# Mutating a nanobody against a BlaI/MecI/CopY family regulator

The surface covered by this nanobody combined helices, strands and loops of its target, a BlaI/MecI/CopY family transcriptional regulator from Eubacteriales. It offered a hydrophobic patch of leucine and tyrosine side chains, many charged groups, and exposed backbone, including a stretch at the amino terminus.

Target sequence: MNNKLSPTEYQFMEIIWEHPDGVSSFDIYNQFSQSLSAKSTILSRIVKKGYARCEHKGKQVYYYANLTKRDYEKLIIQEDIKQKMGFNSFQKLFAAFCGKKGLTENQANQLRKLIEEMEDDE

Starting nanobody, 118 residues: QVQLVESGGGLVQPGGSLRLSCVASGFTIGGSLMNWFRQAPGKEREFVAGVFVEFGRTYYADSVKGRFTVSRDDAKNTVYLQMNSLKPEDTGVYYCKRTDIFSGDILWGQGTQVTVSS

A model of the two together, with the target as the first chain:
Amino acid sequence: MNNKLSPTEYQFMEIIWEHPDGVSSFDIYNQFSQSLSAKSTILSRIVKKGYARCEHKGKQVYYYANLTKRDYEKLIIQEDIKQKMGFNSFQKLFAAFCGKKGLTENQANQLRKLIEEMEDDE
Amino acid sequence: QVQLVESGGGLVQPGGSLRLSCVASGFTIGGSLMNWFRQAPGKEREFVAGVFVEFGRTYYADSVKGRFTVSRDDAKNTVYLQMNSLKPEDTGVYYCKRTDIFSGDILWGQGTQVTVSS
């Protein structure tokens, strides 16, 4: 998956997720030590990747998440399962389960664990 | 071959409604963030609304929240923008943008004109 948040981008995105009603660029920047230009670039990358958006409100720029932290984590775990199990999404798991191929016991256990992890976050 | 085509724009009175369509060709929308942007003359494109198609998660700019609704039809590979209670401030060219959530590849449509005028 080429569109993952980098570790630094993830740290910035965590601040945005903590503020469901929006957070200013000033409030994000105050939590990090990079140069102003580096911080601006990090946020621009998050927006380009589609995980957040920005809106101007007066002199301030506010950031909002497009996906919840849980949505992002499900996406990452789904890719990990796809690579290990050869499935593309949860929607296809029922067809595989009922088809000739079926889920192995290991695949079924990994799916249960993943679902439990996603439920614990909400 | 890979493209987005917007349609459904037009002239409408304030308070009226329009439904825009964005038809995707050459890829399936299932792994996409599908966003609507608009651009008024002399202004930059601004975000309007979007959907993360995989999980059905929709999101809206504050200026359109409660008036606009994003939906999709996976069988037609299409995303819709239902625009209700239209205001003159909603006037502009509306663009569909696709971001592939896995690769990060971006695709823009050509736009459809929406004019809200008495």

Residues are numbered sequentially along each chain, without an antibody numbering scheme. All structures and outcomes here were computed, and none was measured in an assay.

In the starting model, the binder's CDR2 loop laid Phe52 and Phe55 over the region around target Leu67 and Leu75, while its Arg57 paired with target Asp71. From CDR3, Ile101 and Phe102 reached both Leu75 and the target's amino terminus. CDR1 contributed Leu33, and the framework met the target's strands. Each variant was compared with the reference, meaning the best design up to that point.

1. The binder bearing threonine 99 to tyrosine was predicted to fall far short of the reference. The CDR3 threonine had only grazed target Lys48 and Lys49, and with tyrosine the binder could not be placed reliably. The ring may have been too bulky for this spot.

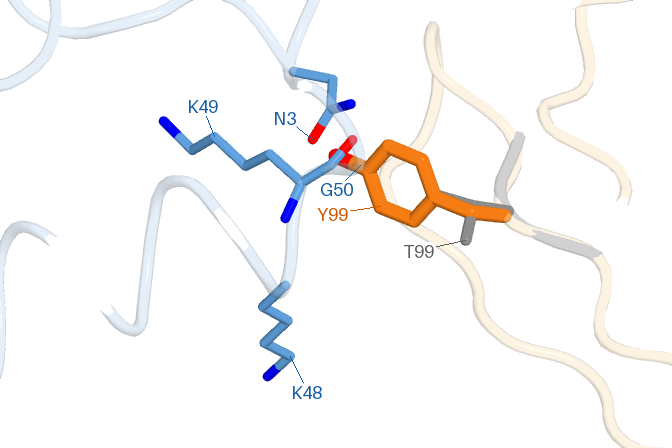
Threonine 99 to tyrosine, overlaid on the earlier pose near target Lys48 and Lys49, with the old side chain gray, the new one orange and target residues blue. Each close-up shows one of several predicted models, with close polar atoms joined by dashes; the text goes by what most predictions agree on, which may be fewer bonds.

2. In the computational screen, threonine 99 to glutamine was predicted to leave binding about unchanged. The longer, flexible side chain reached the backbone of target Lys48 and formed a hydrogen bond. Such a bond may only repay the cost of taking an amide out of water, and the starting design remained the reference.

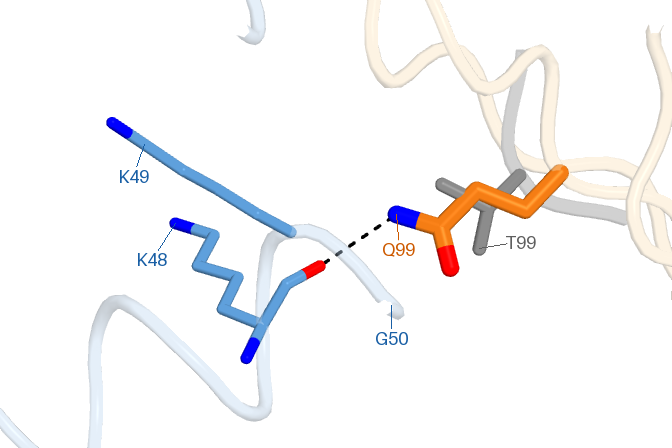
Threonine 99 to glutamine, beside target Lys48, Lys49 and Gly50.

3. Mutating tyrosine 59 to arginine yielded a binder expected to grip the target far less firmly. The CDR2 tyrosine had rested against target Asn66, whereas the variant had no dependable pose. Losing the ring and bringing a positive charge near target Arg53 could both have contributed.

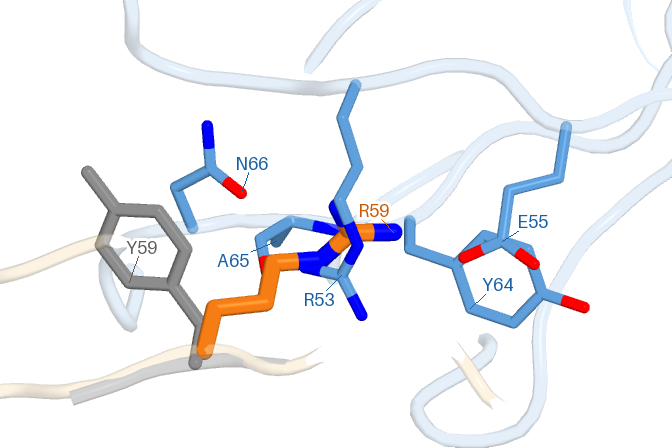
Tyrosine 59 to arginine, overlaid on the earlier pose near target Arg53, Glu55 and Asn66.

4. With isoleucine 106 changed to lysine, the binder did far worse than the reference in the prediction. This CDR3 isoleucine had leaned on target Lys48, and the variant's placement was uncertain. A lysine's hydrocarbon stem suits a nonpolar neighbor, while its charged tip would plausibly repel another lysine.

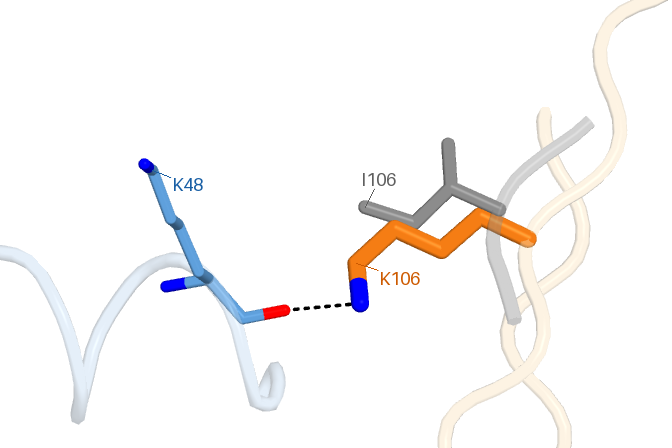
Isoleucine 106 to lysine, beside target Lys48.

5. The variant combining isoleucine 101 to histidine with isoleucine 106 to threonine was a worse predicted binder than the reference. His101 kept the backbone hydrogen bond to target Asn3 and the contact with Leu75, but lost Tyr51. Thr106 made no lasting contact, and binder Phe102 came away from Leu75. Reduced nonpolar packing was a likely cause, though neither mutation was tested alone.

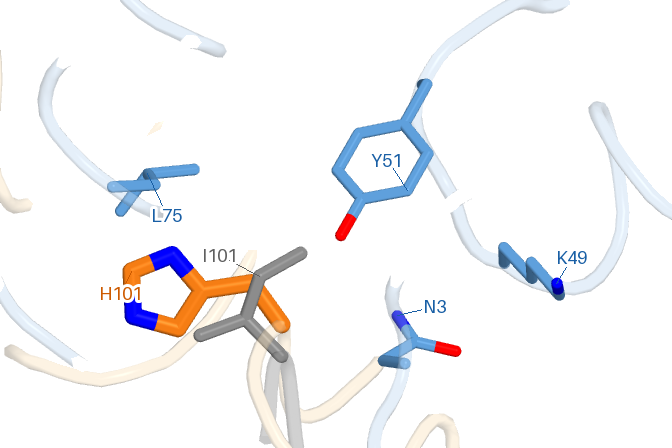
Isoleucine 101 to histidine, among target Asn3, Tyr51 and Leu75.

6. The binder was altered from serine 103 to valine, and its modelled grip stayed much as it was. The CDR3 serine had skimmed target Asn2 and Asn3, and valine merely brushed Asn3, suggesting a peripheral position. A hydrogen bond appeared between binder Asp62 and target Tyr64 without evident benefit, and the mutation was not kept.

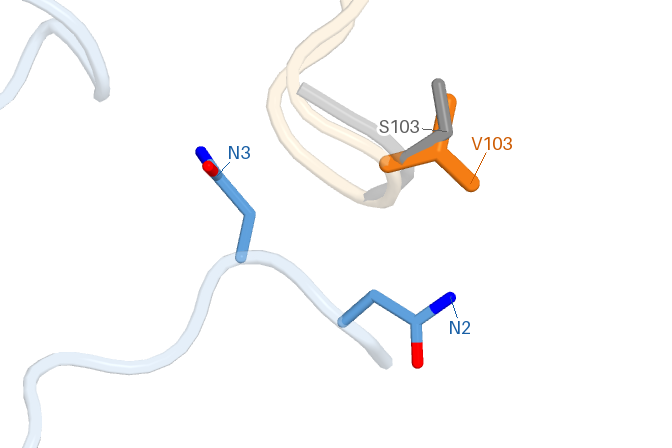
Serine 103 to valine, next to target Asn2 and Asn3.

7. The binder bearing leucine 33 to glutamine outperformed the reference in the prediction. Leucine had sat against target Gly50, and glutamine preserved that contact while hydrogen bonding to the glycine's backbone. Glycine leaves its backbone accessible, which probably suited an amide partner. Elsewhere, binder Phe52 gained contact with target Asn66 and binder Asp62 made a backbone hydrogen bond to Glu55, although binder Ile101 lost Tyr51 and binder Lys65 approached the similarly charged Arg53. This variant became the reference.

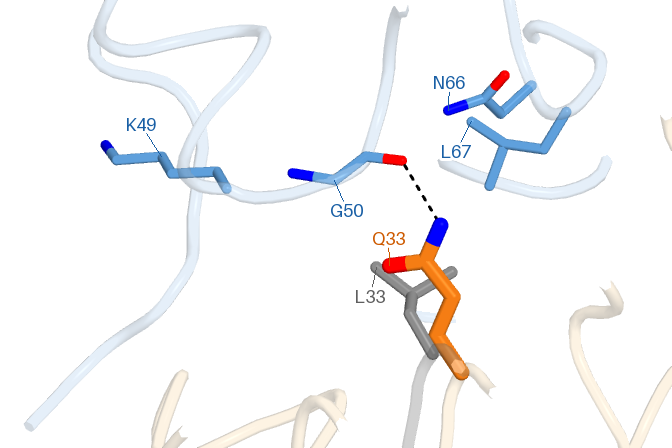
Leucine 33 to glutamine, with target Gly50, Asn66 and Leu67.

8. Glutamate 54 to leucine was predicted to weaken binding. The CDR2 glutamate had formed a hydrogen bond with target Gln78, whereas leucine only brushed Leu75 and Gln78. The mutation apparently gave up a polar interaction without reaching far enough into the hydrophobic patch to replace it.

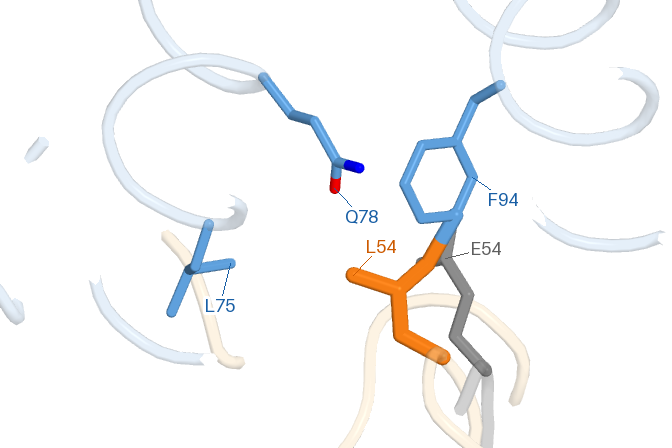
Glutamate 54 to leucine, near target Leu75, Gln78 and Phe94.

9. Tyrosine 59 to arginine, now alongside Gln33, yielded a binder with a far weaker computed grip than the reference. Once more, replacing the ring that lay against target Asn66 left no trustworthy pose. The added hydrogen bond in CDR1 evidently could not compensate.

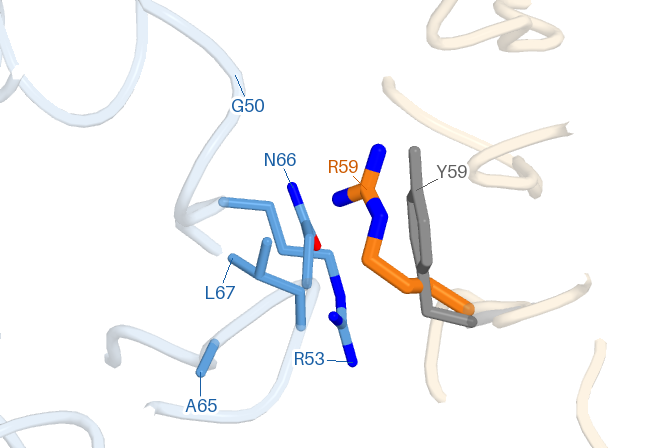
Tyrosine 59 to arginine, overlaid on the earlier pose beside target Arg53, Asn66 and Leu67.

10. With threonine 99 to glutamine and phenylalanine 102 to tyrosine in place, the binder was predicted to outperform the reference. Gln99 hydrogen bonded to the backbone of target Lys48, where threonine had made no stable contact. Tyr102 retained the backbone pairing with target Asn3 and the packing against Glu79, adding a backbone bond with Asn2 and contact with Leu75. Binder Ile101 lost its bond to Asn3. Gln99 alone had been neutral, but in a different background, so the gain could not be assigned to either mutation. Both were carried forward.

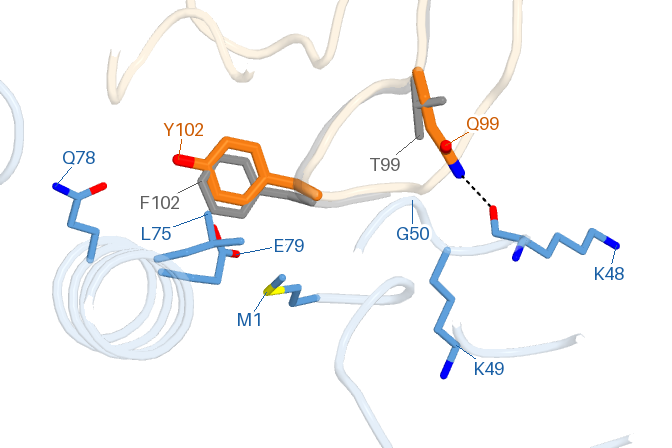
Phenylalanine 102 to tyrosine and threonine 99 to glutamine, with target Lys48, Leu75 and Glu79.

11. The arginine 57 to tyrosine variant was modelled as a worse binder than the reference. Arginine had laid its stem against target Leu67 and formed a salt bridge with Asp71. Tyrosine did neither and settled against Thr68. A new hydrogen bond from binder Tyr102 to target Lys82 seemingly could not make up for those losses.

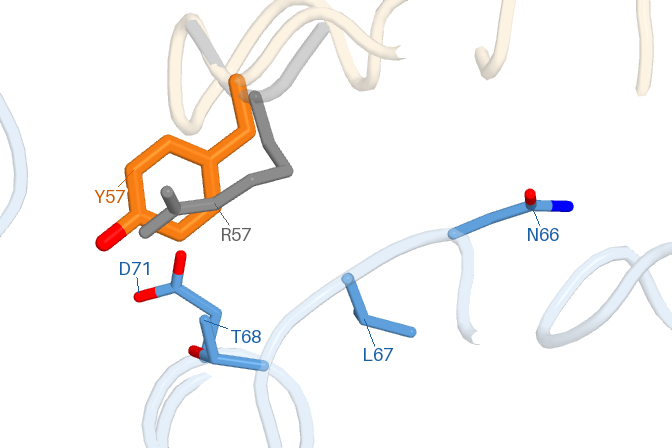
Arginine 57 to tyrosine, near target Leu67, Thr68 and Asp71.

12. The binder received tyrosine 59 to arginine and tyrosine 102 to serine, and its predicted grip loosened greatly. Arg59 touched and hydrogen bonded to target Asn66, but put its charge close to Arg53, against which the tyrosine had packed. Ser102 kept the backbone pairing and bonded to target Gln83, yet lost the ring's contacts with Leu75 and Glu79. Binder Gln33, Glu54 and Arg57 also shed contacts. New hydrogen bonds appeared a poor trade for lost packing and charge repulsion.

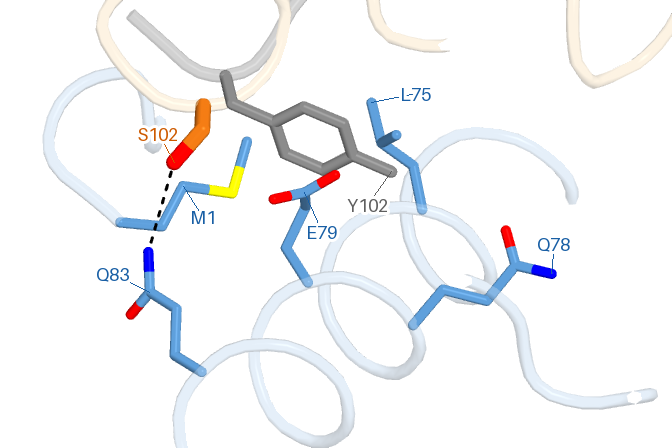
Tyrosine 102 to serine, with target Leu75, Glu79 and Gln83.

13. The binder bearing tyrosine 59 to asparagine underperformed the reference in the prediction. Asparagine stayed against target Asn66 and hydrogen bonded to its backbone and to Arg53, so the contacts did not readily explain the decline. Tyrosine's broad ring, spanning Arg53 and Asn66, may have been worth more than those bonds.

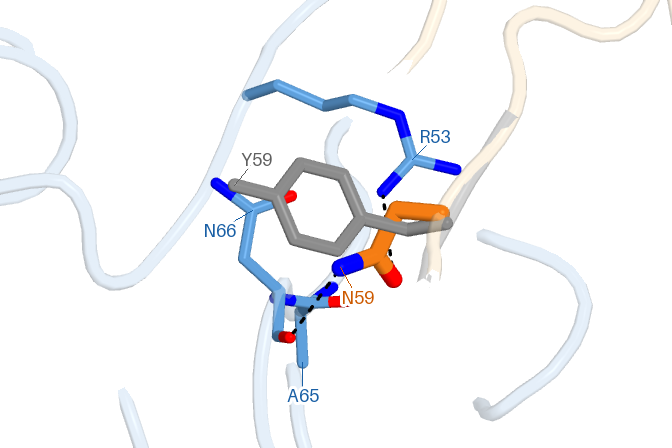
Tyrosine 59 to asparagine, beside target Arg53, Ala65 and Asn66.

14. In the screen, phenylalanine 52 to glutamine together with tyrosine 59 to asparagine was predicted to weaken binding sharply. Between them, these CDR2 rings had covered target Arg53, Asn66 and Leu67, and without them no reliable pose emerged. The drop exceeded that for Asn59 alone, suggesting that a polar amide was a poor substitute for Phe52.

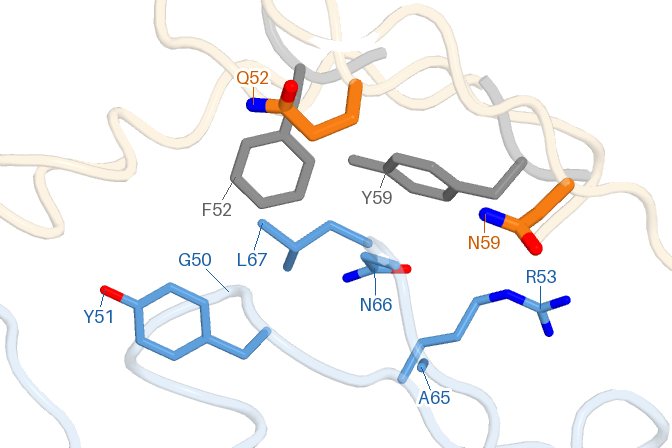
Phenylalanine 52 to glutamine and tyrosine 59 to asparagine, near target Arg53, Asn66 and Leu67.

15. Phenylalanine 52 to threonine plus phenylalanine 55 to threonine yielded a binder expected to hold the target far less firmly. Phe52 had contacted target Asn66 and Leu67, and Phe55 had lain against Asp71 and Leu75. The variant could not be positioned with confidence. Threonines were probably too short and polar to cover this patch, though their separate effects were unknown.

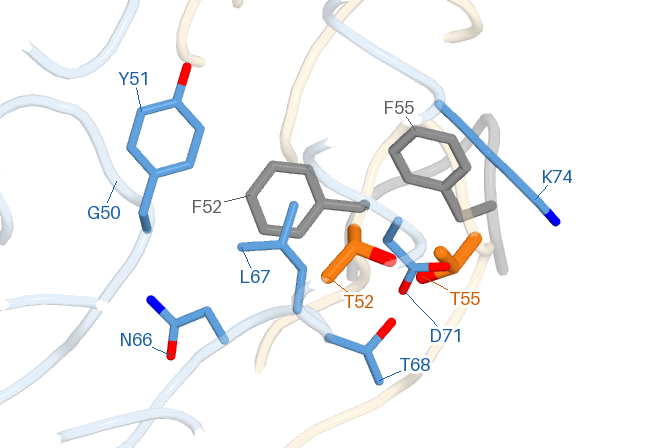
Phenylalanines 52 and 55 to threonine, overlaid on the earlier pose near target Asn66, Leu67 and Asp71.

16. With phenylalanine 55 to leucine and isoleucine 101 to valine in place, the binder surpassed the reference in predicted binding. Leu55 still met target Asp71 and Leu75, and Val101 still met Leu75. The differences lay nearby: binder Phe52 gained target Tyr51 and Leu75, while binder Tyr102 exchanged Leu75 for Met1. Smaller side chains that remained hydrophobic may have let Phe52 settle further into the patch. The pair, never tested separately, entered the reference.

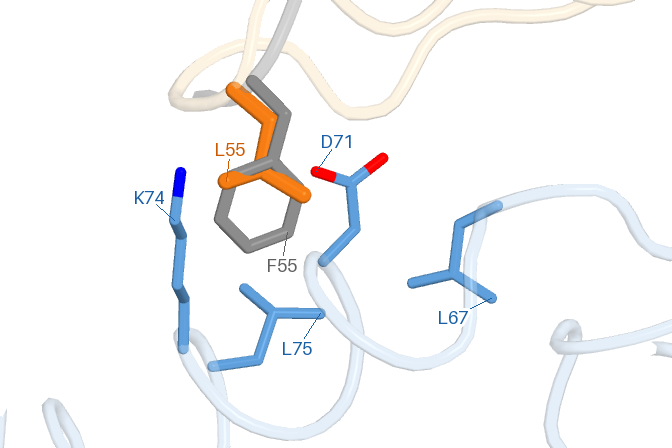
Phenylalanine 55 to leucine, among target Leu67, Asp71, Lys74 and Leu75.

17. The variant with serine 103 to threonine and isoleucine 106 to glutamine was computed to be about as good a binder as the reference. Thr103 only grazed target Asn3, and Gln106 brushed Lys48, as isoleucine did by this stage. Such marginal contacts probably explained the tolerance. Binder Gln99 gained a hydrogen bond to the backbone of target Lys49, but the reference stayed unchanged.

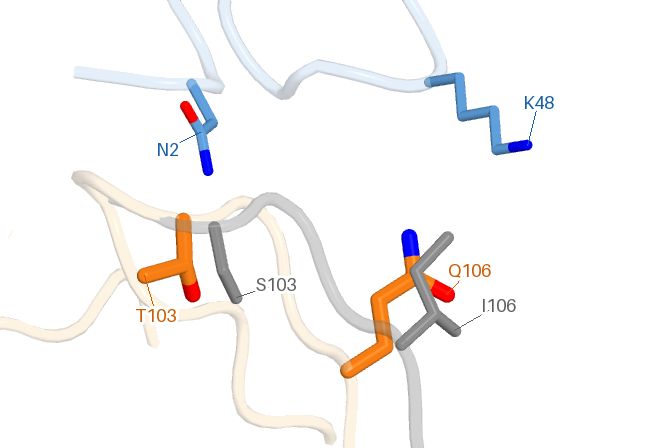
Serine 103 to threonine and isoleucine 106 to glutamine, with target Asn2 and Lys48.

18. The binder was altered from tyrosine 59 to glycine, and its modelled grip became much looser. Glycine had no side chain to set against target Asn66, and the binder shifted its pose. Its Phe52 lost target Tyr51, its Tyr102 lost Met1, and its Lys65 moved away from Arg53. These scattered changes suggested that Tyr59 helped orient the whole nanobody.

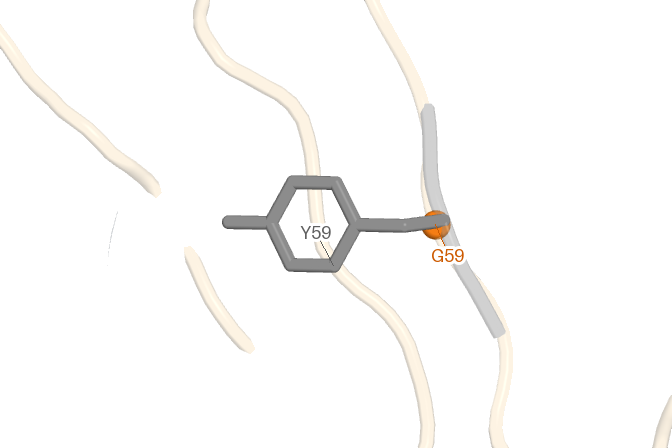
Tyrosine 59 to glycine, with the earlier binder overlaid on the new pose and no target residue near enough to draw.

The best design was variant 16, whose predicted binding was far better than that of the start and whose interface was modelled with confidence. It carried leucine 33 to glutamine, phenylalanine 55 to leucine, threonine 99 to glutamine, isoleucine 101 to valine and phenylalanine 102 to tyrosine.

Final sequence: QVQLVESGGGLVQPGGSLRLSCVASGFTIGGSQMNWFRQAPGKEREFVAGVFVELGRTYYADSVKGRFTVSRDDAKNTVYLQMNSLKPEDTGVYYCKRQDVYSGDILWGQGTQVTVSS

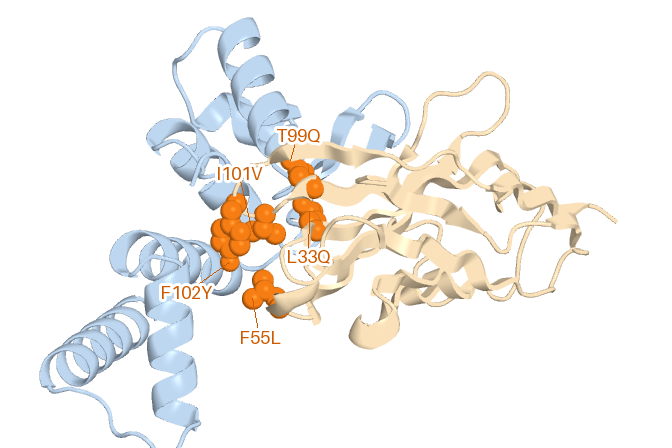
The final complex, with the target pale blue, the binder pale orange and side chains that differ from the start as orange spheres.

The predictions favored hydrophobic cover over target Tyr51, Leu67 and Leu75, supplied by binder Phe52 together with the smaller Leu55 and Val101. Around that core, they favored tyrosine at binder position 59 against target Asn66, and arginine at 57 to pair with Asp71. Glutamate was preferred to leucine at 54, although its bond to target Gln78 was not among the final contacts. Exposed target backbone offered further footholds: binder glutamines at 33 and 99 bonded to Gly50 and Lys48, while binder Tyr102 paired its backbone with Asn2 and Asn3 and packed against Met1 and Glu79.

The predictions disfavored arginine, asparagine or glycine at binder position 59, polar replacements in the hydrophobic core, a bulky ring at 99, and a lysine at 106 facing target Lys48. Position 103 tolerated the small changes tried. Extra hydrogen bonds accompanied predicted gains where the mutated residue kept its packing, and did not rescue variants that gave up a well-placed ring.